Interviewer: A glutamate on an acidic helix sits at the centre of this site on MoaD, a molybdopterin synthase subunit from Halanaerobium.

The target is: MALKVKFYSLFRINLKSSGTEYELDNEITIAELIEKLDQEYDGYFTQKLLEEDRSISAGAIILVNGHNVLHLDQLETKISNQDIVTLFPPSAGG

The starting antibody Fv is: VH: EVQLVQSGAEVKKPGSSVKVSCKASGYTFTDYYISWVRQAPGQGLEWMGEIDTEDGTAYYAQKFQGRVTITADESTSTAYMELSSLRSEDTAVYYCARRPIKNYVLDYWGQGTLVTVSS VL: NFMLTQPHSVSESPGKTVTISCTRSSGNIGVYDIQWYQQRPGSAPTTVIYRTSERPSGVPDRFSGSIDSSSNSASLTISGLKTEDEADYYCQSYSYILYVMVFGGGTKLTVL

Modelled complex:
């Protein structure tokens, strides 16, 4: 079983990919997922999803099993195998 | 052959500044970051900061914020690290090292520059 | 920020195998790439492992790297120890979110 990560909107277009999968040994946080993605995509996900103060950028959407992490524990929201994380970057224009 | 050649050893008084140079050759200078790492006598490695040589943006470890300035001159393929308000505990060997964009290994290192701070 | 903790020293006889640990203080170590550097006295460090388990060209295959998720640690393993392996070894990791590079405190390897 795997954690599924779906790329939507400009992520899908710019990366030419609909997503990726990871087989996790342990439960991780959304912050840790972003770090893991950054190593594969050259820091791109931190650049698009986070501000310098490490808050989630305005207009970025991170869903865990359809639920926005702003209504969960934000970057500390825990995820594991069989979860689906969906990532939307801020819309064009900024 | 990739090389990073640093300026020579320096002896400085407390309160002064030092500027160490790091001349790169054997690769396209703007394709890699230059990172600065120091090592006090008998001590471990301590990251000071790095510079994106393409756009000149520098990033600093919190400990050194406000005292260190890292710059790069693309036309001479040379990076610089300047440390101000020197104290005796700044006595160390200062290294520059190359960092690829796609990972965080320091794959080539300069020979090191000994900076001695004494009265 | 986080810390990488290494044993201060390890020793082993020529021809034997040694393992140097690198334990991360917070966050899951398996999320991050771990680099290992060798430093001989009077010389600049050189890379022996990057991306946790990959060897640069020219590094002998008796050097290997691994992760143990249960102890939240990385390890550098050196088999067939040679006297020339006597050096200081540093692990290193980077956080994209924190924009910080961290070195372990270093391990002195003595080959007896």
């Amino acid at each position: 079983m795997a954690l599924k990560v779906k790329f939507y909107s400009l992520f899908r277009i710019n990366l030419k990919s609909s997503g990726t999968e990871y087989e996790l040994d342990n439960e991780i946080t959304i912050a840790e997922l972003i770090e893991k993605l950054d190593q594969e995509y050259d820091g791109y996900f931190t650049q698009k999803l986070l501000e310098e103060d490490r808050s989630i950028s305005a207009g970025a959407i991170i869903l865990v099993n359809g639920h926005n992490v702003l209504h969960l524990d934000q970057l500390e929201t825990k995820i594991s195998n069989q979860d689906i994380v969906t990532l939307f970057p801020p819309s064009a224009g900024g | 052959e990739v090389q990073l050649v640093q300026s020579g050893a320096e002896v400085k008084k407390p309160g002064s500044s030092v500027k160490v140079s790091c001349k790169a050759s054997g690769y396209t200078f703007t394709d890699y970051y230059i990172s600065w790492v120091r090592q006090a006598p008998g001590q471990g490695l301590e990251w000071m900061g790095e510079i994106d040589t393409e756009d000149g943006t520098a990033y600093y470890a919190q400990k050194f914020q406000g005292r260190v300035t890292i710059t790069a001159d693309e036309s001479t393929s040379t990076a610089y690290m300047e440390l101000s308000s020197l104290r005796s505990e700044d006595t160390a060997v200062y290294y520059c090292a190359r960092r690829p964009i796609k990972n965080y290994v320091l794959d080539y290192w300069g020979q090191g520059t000994l900076v001695t701070v004494s009265s | 920020n986080f810390m990488l903790t290494q044993p201060h020293s390890v020793s082993e006889s020529p021809g034997k195998t040694v393992t140097i640990s690198c334990t991360r203080s917070s966050g899951n170590i398996g999320v991050y790439d771990i680099q290992w550097y060798q430093q001989r006295p009077g010389s600049a460090p050189t890379t022996v492992i990057y991306r946790t388990s990959e060897r640069p060209s020219g590094v002998p295959d008796r050097f290997s790297g691994s992760i143990d998720s249960s102890s939240n640690s990385a390890s550098l393993t050196i088999s067939g120890l040679k006297t020339e392996d006597e050096a200081d070894y540093y692990c290193q990791s980077y956080s994209y979110i924190l924009y910080v590079m961290v070195f372990g405190g270093g391990t002195k390897l003595t080959v007896l």

How should I read the results?

Designer: All structures and binding outcomes here are computed predictions, not measurements. Numbering runs sequentially along each chain. Antibody residues are marked VH or VL, while unmarked ones, like that glutamate, E35, are the target's. Each round modifies the best design so far, the parent sequence.

Interviewer: What happens with VL G27K, Y96K and I97K?

Designer: VL G27 in CDR-L1 grazes E32. In CDR-L3, VL Y96 lies against D38, Q39 and G43, and VL I97 against A31, I34, E35, L50 and R54. Predicted binding is much weaker, with no reliable pose. Despite the acidic surroundings, lysines probably replace that packing badly.

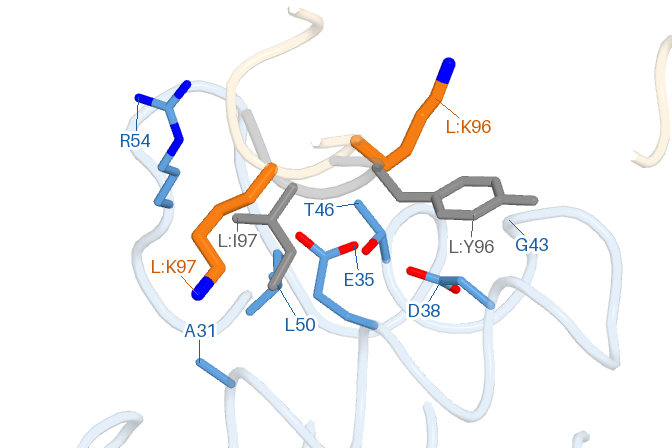
VL I97K and Y96K overlaid on the parent pose near E35, D38 and R54, with old side chains gray, new ones orange and target residues blue. Only one of the repeated predictions is pictured each time, with dashes for its possible hydrogen bonds; some don't hold up in repeat predictions, and the text doesn't count them.

Interviewer: And VL N28R with S95R?

Designer: VL N28 has a backbone hydrogen bond with E32, and VL S95 hydrogen-bonds to E35. This is a far poorer predicted binder, without a dependable placement. Arginine may be too long for these spots.

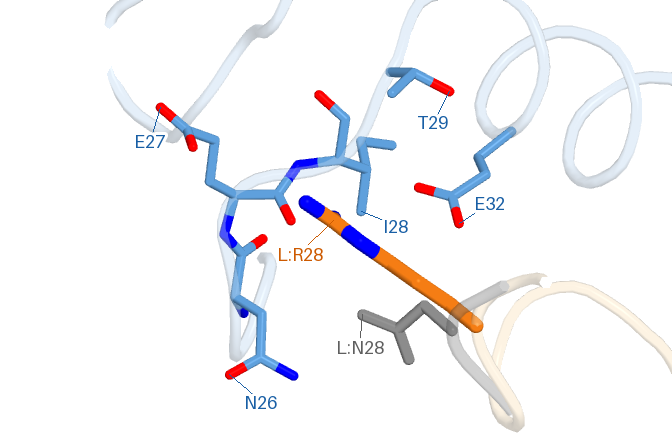
VL N28R overlaid on the parent pose near N26, I28 and E32.

Interviewer: What about VL N28L and S95I, replacing the same partners of E32 and E35?

Designer: Predicted binding is again much weaker, and the pose is uncertain. Together, these rounds suggest that at least one of the positions prefers a small polar residue.

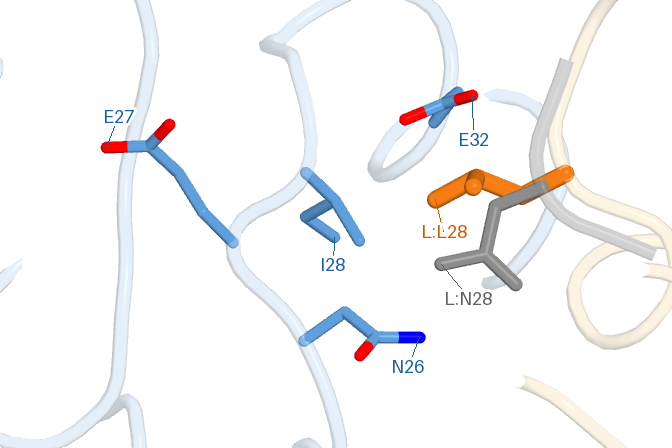
VL N28L superimposed on the parent pose beside N26, I28 and E32.

Interviewer: How do VL D33E, S95Y and I97L fare?

Designer: VL D33 has a backbone hydrogen bond with Q39, VL S95 bonds to E35, and VL I97 fills the patch around I34. The result is a far poorer predicted binder with no settled pose. Tyrosine may crowd E35, though either conservative substitution could also hurt.

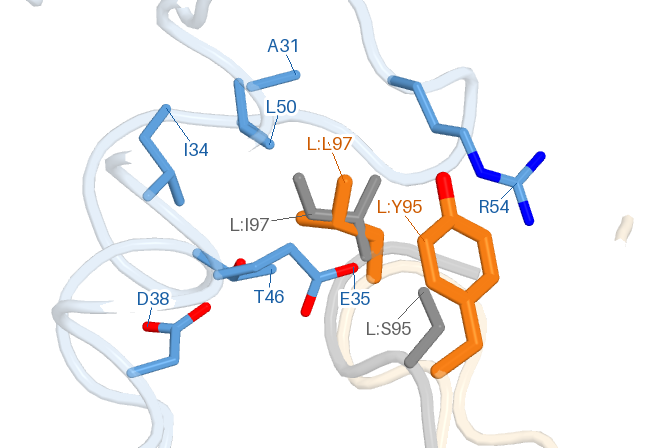
VL I97L and S95Y overlaid on the parent pose near I34, E35 and L50.

Interviewer: What comes of VH I101R with VL I97E?

Designer: VH I101 in CDR-H3 has no consistent contact, while VL I97 occupies that largely hydrophobic patch. Predicted binding is much stronger, and this becomes the parent sequence. VH R101 forms a salt bridge with D42, and VL E97 forms one with R54, although it sits near the like-charged E35. VH Y33 also engages D42 and VH Y104 meets Q39, while VL N28 and S95 lose their hydrogen bonds. The new charge pairs plausibly outweigh the losses, but neither substitution can take sole credit.

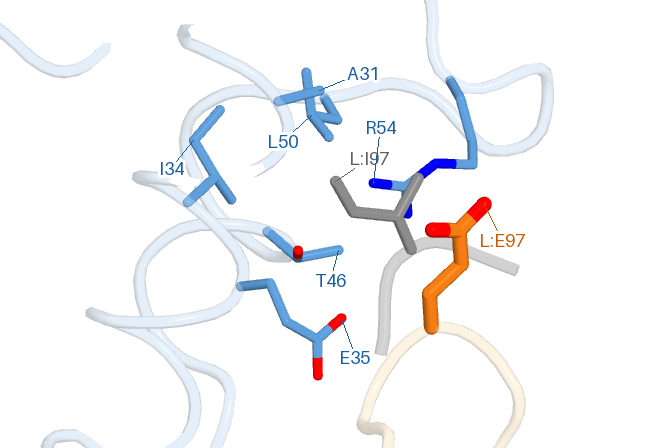
VL I97E among A31, I34, E35, L50 and R54.

Interviewer: And VL V31Y with S95H?

Designer: VL V31 rests on E32, E35 and K36 and has a backbone hydrogen bond with Q39; VL S95 now only brushes E35. The pair makes a far poorer predicted binder that cannot be placed confidently. Both rings may be too bulky so close to the helix.

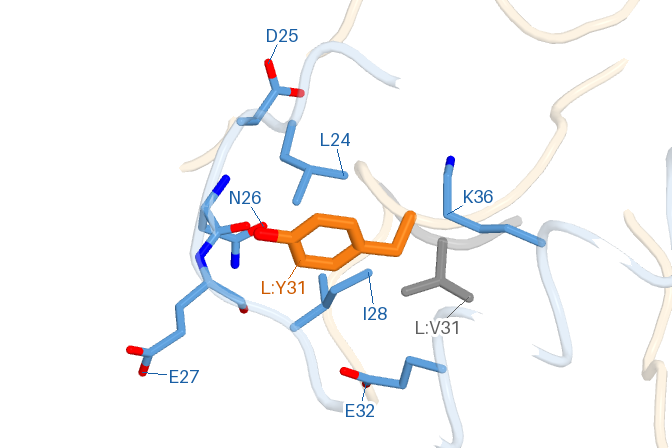
VL V31Y superimposed on the parent pose near I28, E32 and K36.

Interviewer: What about VH N103L with VL E97K?

Designer: VH N103 skims Q39, and VL E97 pairs with R54. Predicted binding is far weaker, leaving no trustworthy pose. Lysine may repel R54, which fits the first round too, but the VH substitution could contribute.

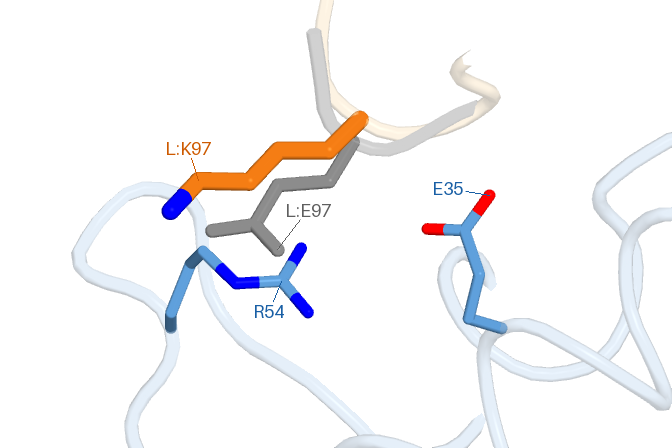
VL E97K overlaid on the parent pose beside E35 and R54.

Interviewer: How about VH Y33F with VL Y96A?

Designer: VH Y33 in CDR-H1 touches and hydrogen-bonds to D42, while VL Y96 covers D38, G43 and T46. Predicted binding becomes much weaker, with no clear docking. Losing the hydroxyl at one position, the whole ring at the other, or both probably explains it.

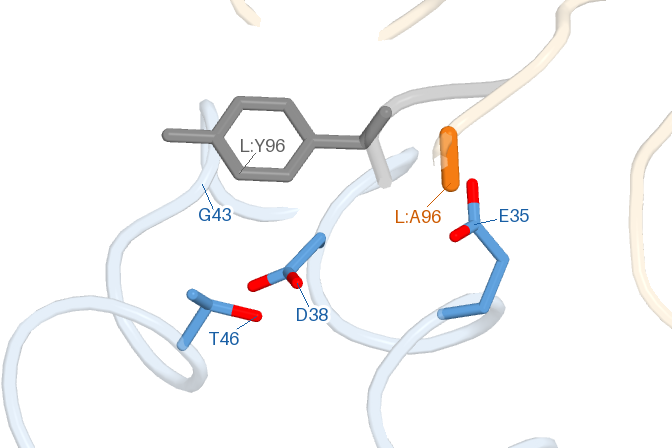
VL Y96A superimposed on the parent pose near E35, D38, G43 and T46.

Interviewer: What do VH K102I, VH Y104T and VL E97I do?

Designer: VH K102 grazes Q39 and E40, VH Y104 leans on Q39, and VL E97 pairs with R54 beside E35. This is a better predicted binder, and all three carry forward. VL I97 again nestles against A31, I34, E35, L50 and R54, and VL N28 regains its bond with E32, although VL V31 loses contacts with E35 and Q39. Both new VH residues hardly reach the target. Restored packing and less repulsion from E35 are likely reasons, but the substitutions are not tested separately.

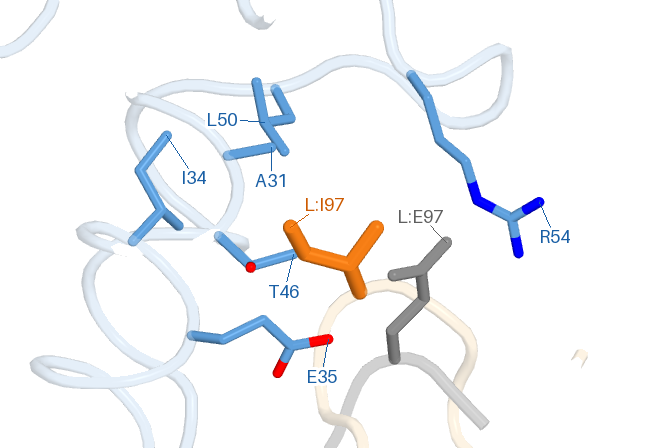
VL E97I among A31, I34, E35, L50 and R54.

Interviewer: And VL Y96R with L98Y?

Designer: VL Y96 spans D38, Q39, D42 and G43, while VL L98 just brushes E35 and R54. Predicted binding is much weaker, and no reliable pose emerges. As with lysine and alanine at VL 96, the missing aromatic ring may be the problem.

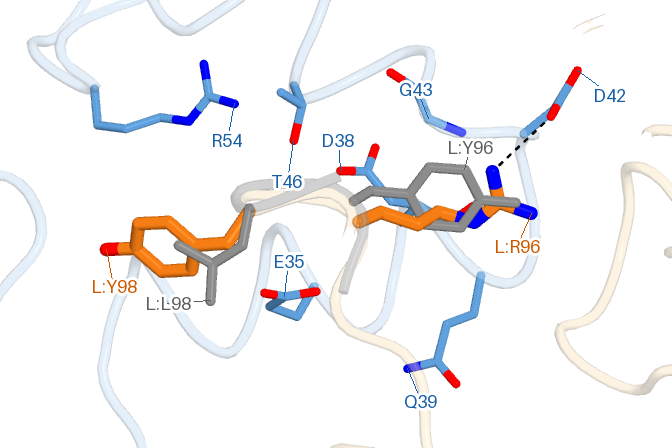
VL Y96R and L98Y near E35, D38, D42 and R54.

Interviewer: What happens with VH R101Y and VL I97P?

Designer: VH R101 only grazes D42 in this parent sequence. VL I97 adds backbone hydrogen bonds with E35 and R54 to its packing. The variant is a far poorer predicted binder of uncertain placement. Proline lacks a backbone NH and may distort the loop, while tyrosine removes a positive charge near D42.

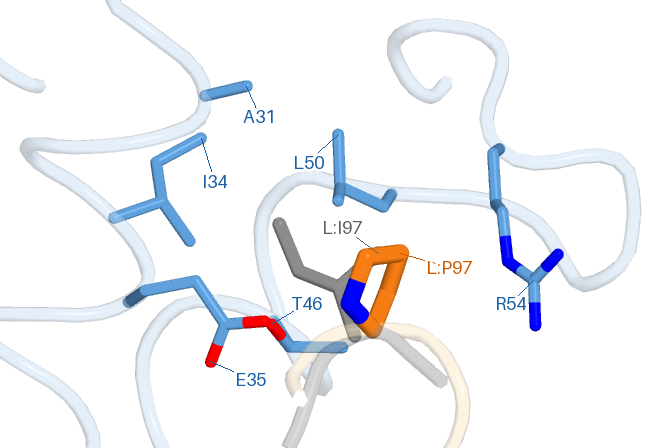
VL I97P overlaid on the parent pose near I34, E35 and R54.

Interviewer: How do VL N28G, Y32T and Y94W compare?

Designer: VL N28 bonds to N26 and E32 and touches I28, VL Y32 rests on E35, and VL Y94 has a backbone hydrogen bond with Q39. Predicted binding is weaker. VL G28 keeps only the backbone bond with E32, VL T32 touches E35 and Q39, and VL W94 retains the Q39 bond. VL V31 also leaves I28, so a looser hold on the target's N26 to I28 loop may be responsible.

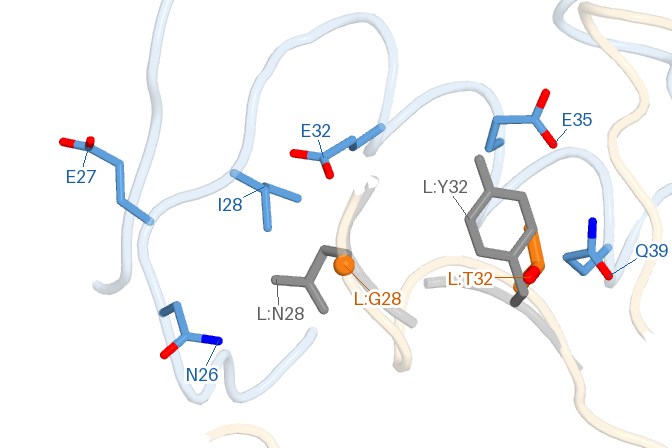
VL N28G and Y32T near N26, I28, E32, E35 and Q39.

Interviewer: And VL N28T with S95N?

Designer: VL N28 has those same contacts, and VL S95 hydrogen-bonds to E35. Predicted binding is far weaker, without a convincing pose. Polarity alone seems insufficient; side-chain length and shape probably matter at one or both positions.

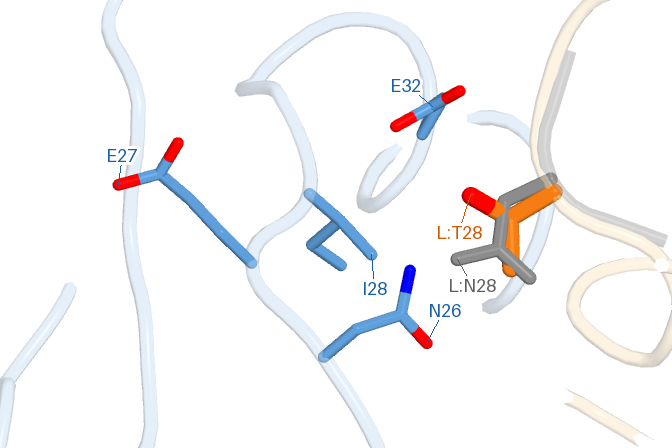
VL N28T superimposed on the parent pose beside N26, I28 and E32.

Interviewer: What about VL Y94M with L98K?

Designer: VL Y94 has its backbone bond with Q39, and VL L98 skims E35 and R54. The pair gives a better predicted binder and becomes the parent sequence. VL M94 keeps the bond, and VL K98 lies against R54 despite their like charges. These contacts do not explain the gain.

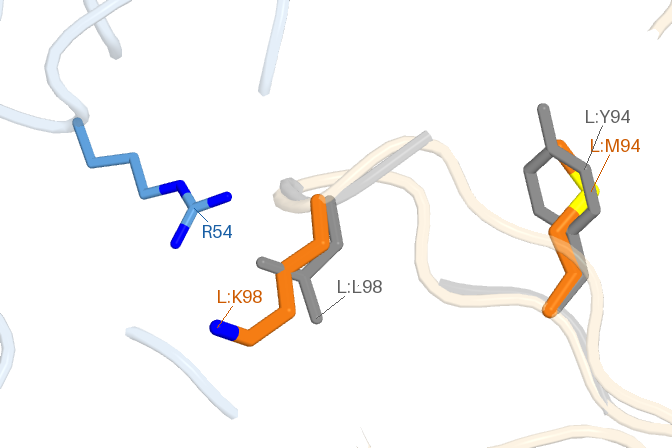
VL L98K and Y94M, shown with R54.

Interviewer: What comes of VH Y33R, VH R101N and VL S95A?

Designer: VH Y33 hydrogen-bonds to D42, VH R101 again forms a salt bridge with it, and VL S95 bonds to E35. Predicted binding is much weaker. VH R33 and R99 now form salt bridges with D42, VH N101 rests against it, and VL A95 scarcely reaches E35. The new charge pairs apparently cannot replace the original arrangement around D42, the serine hydroxyl, or both.

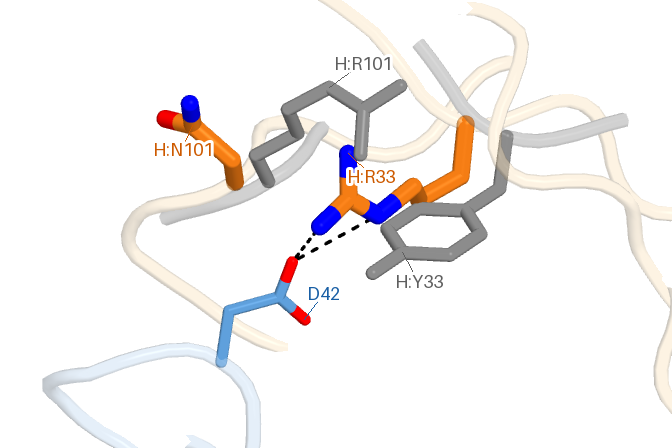
VH R101N and Y33R around D42.

Interviewer: Which design is best overall?

Designer: The one carrying VH I101R, K102I and Y104T with VL Y94M and L98K. Its predicted binding is much stronger than the starting design's, and its interface is modelled confidently.

Its sequence is: VH: EVQLVQSGAEVKKPGSSVKVSCKASGYTFTDYYISWVRQAPGQGLEWMGEIDTEDGTAYYAQKFQGRVTITADESTSTAYMELSSLRSEDTAVYYCARRPRINTVLDYWGQGTLVTVSS VL: NFMLTQPHSVSESPGKTVTISCTRSSGNIGVYDIQWYQQRPGSAPTTVIYRTSERPSGVPDRFSGSIDSSSNSASLTISGLKTEDEADYYCQSMSYIKYVMVFGGGTKLTVL

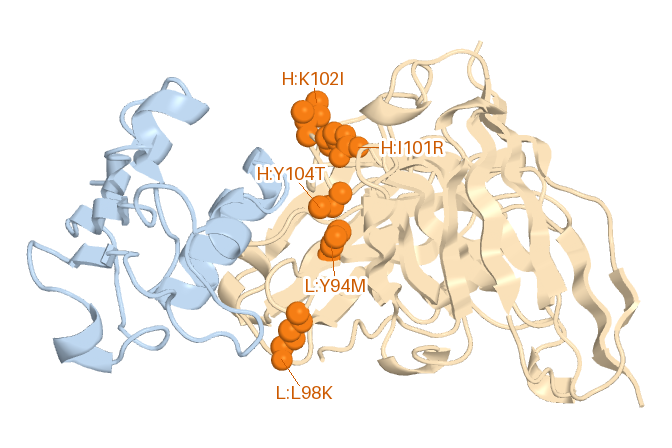
The whole final complex, with the target pale blue, the binder pale orange and side chains that differ from the start as orange spheres.

Interviewer: So what does this target want from a binder?

Designer: The predictions favor a CDR-L3 fitted closely around E35: a small hydrogen-bonding serine at VL 95, tyrosine at VL 96 across D38 to G43, and isoleucine at VL 97 against A31, I34 and L50, though glutamate can be accommodated there beside R54. In CDR-L1, they favor asparagine at VL 28 for N26, a compact valine at VL 31, and tyrosine at VL 32 against E35. D42 is best served by tyrosine at VH 33 and arginine at VH 101.

Because substitutions come in groups, these individual preferences are inferences. The predictions argue against bulk at VL 31 or 95, losing the ring at VL 96, and proline at VL 97. They also disfavor positive charges at VL 95 through 97: even on this acidic surface, charge seems to help only where it leaves the close fit intact.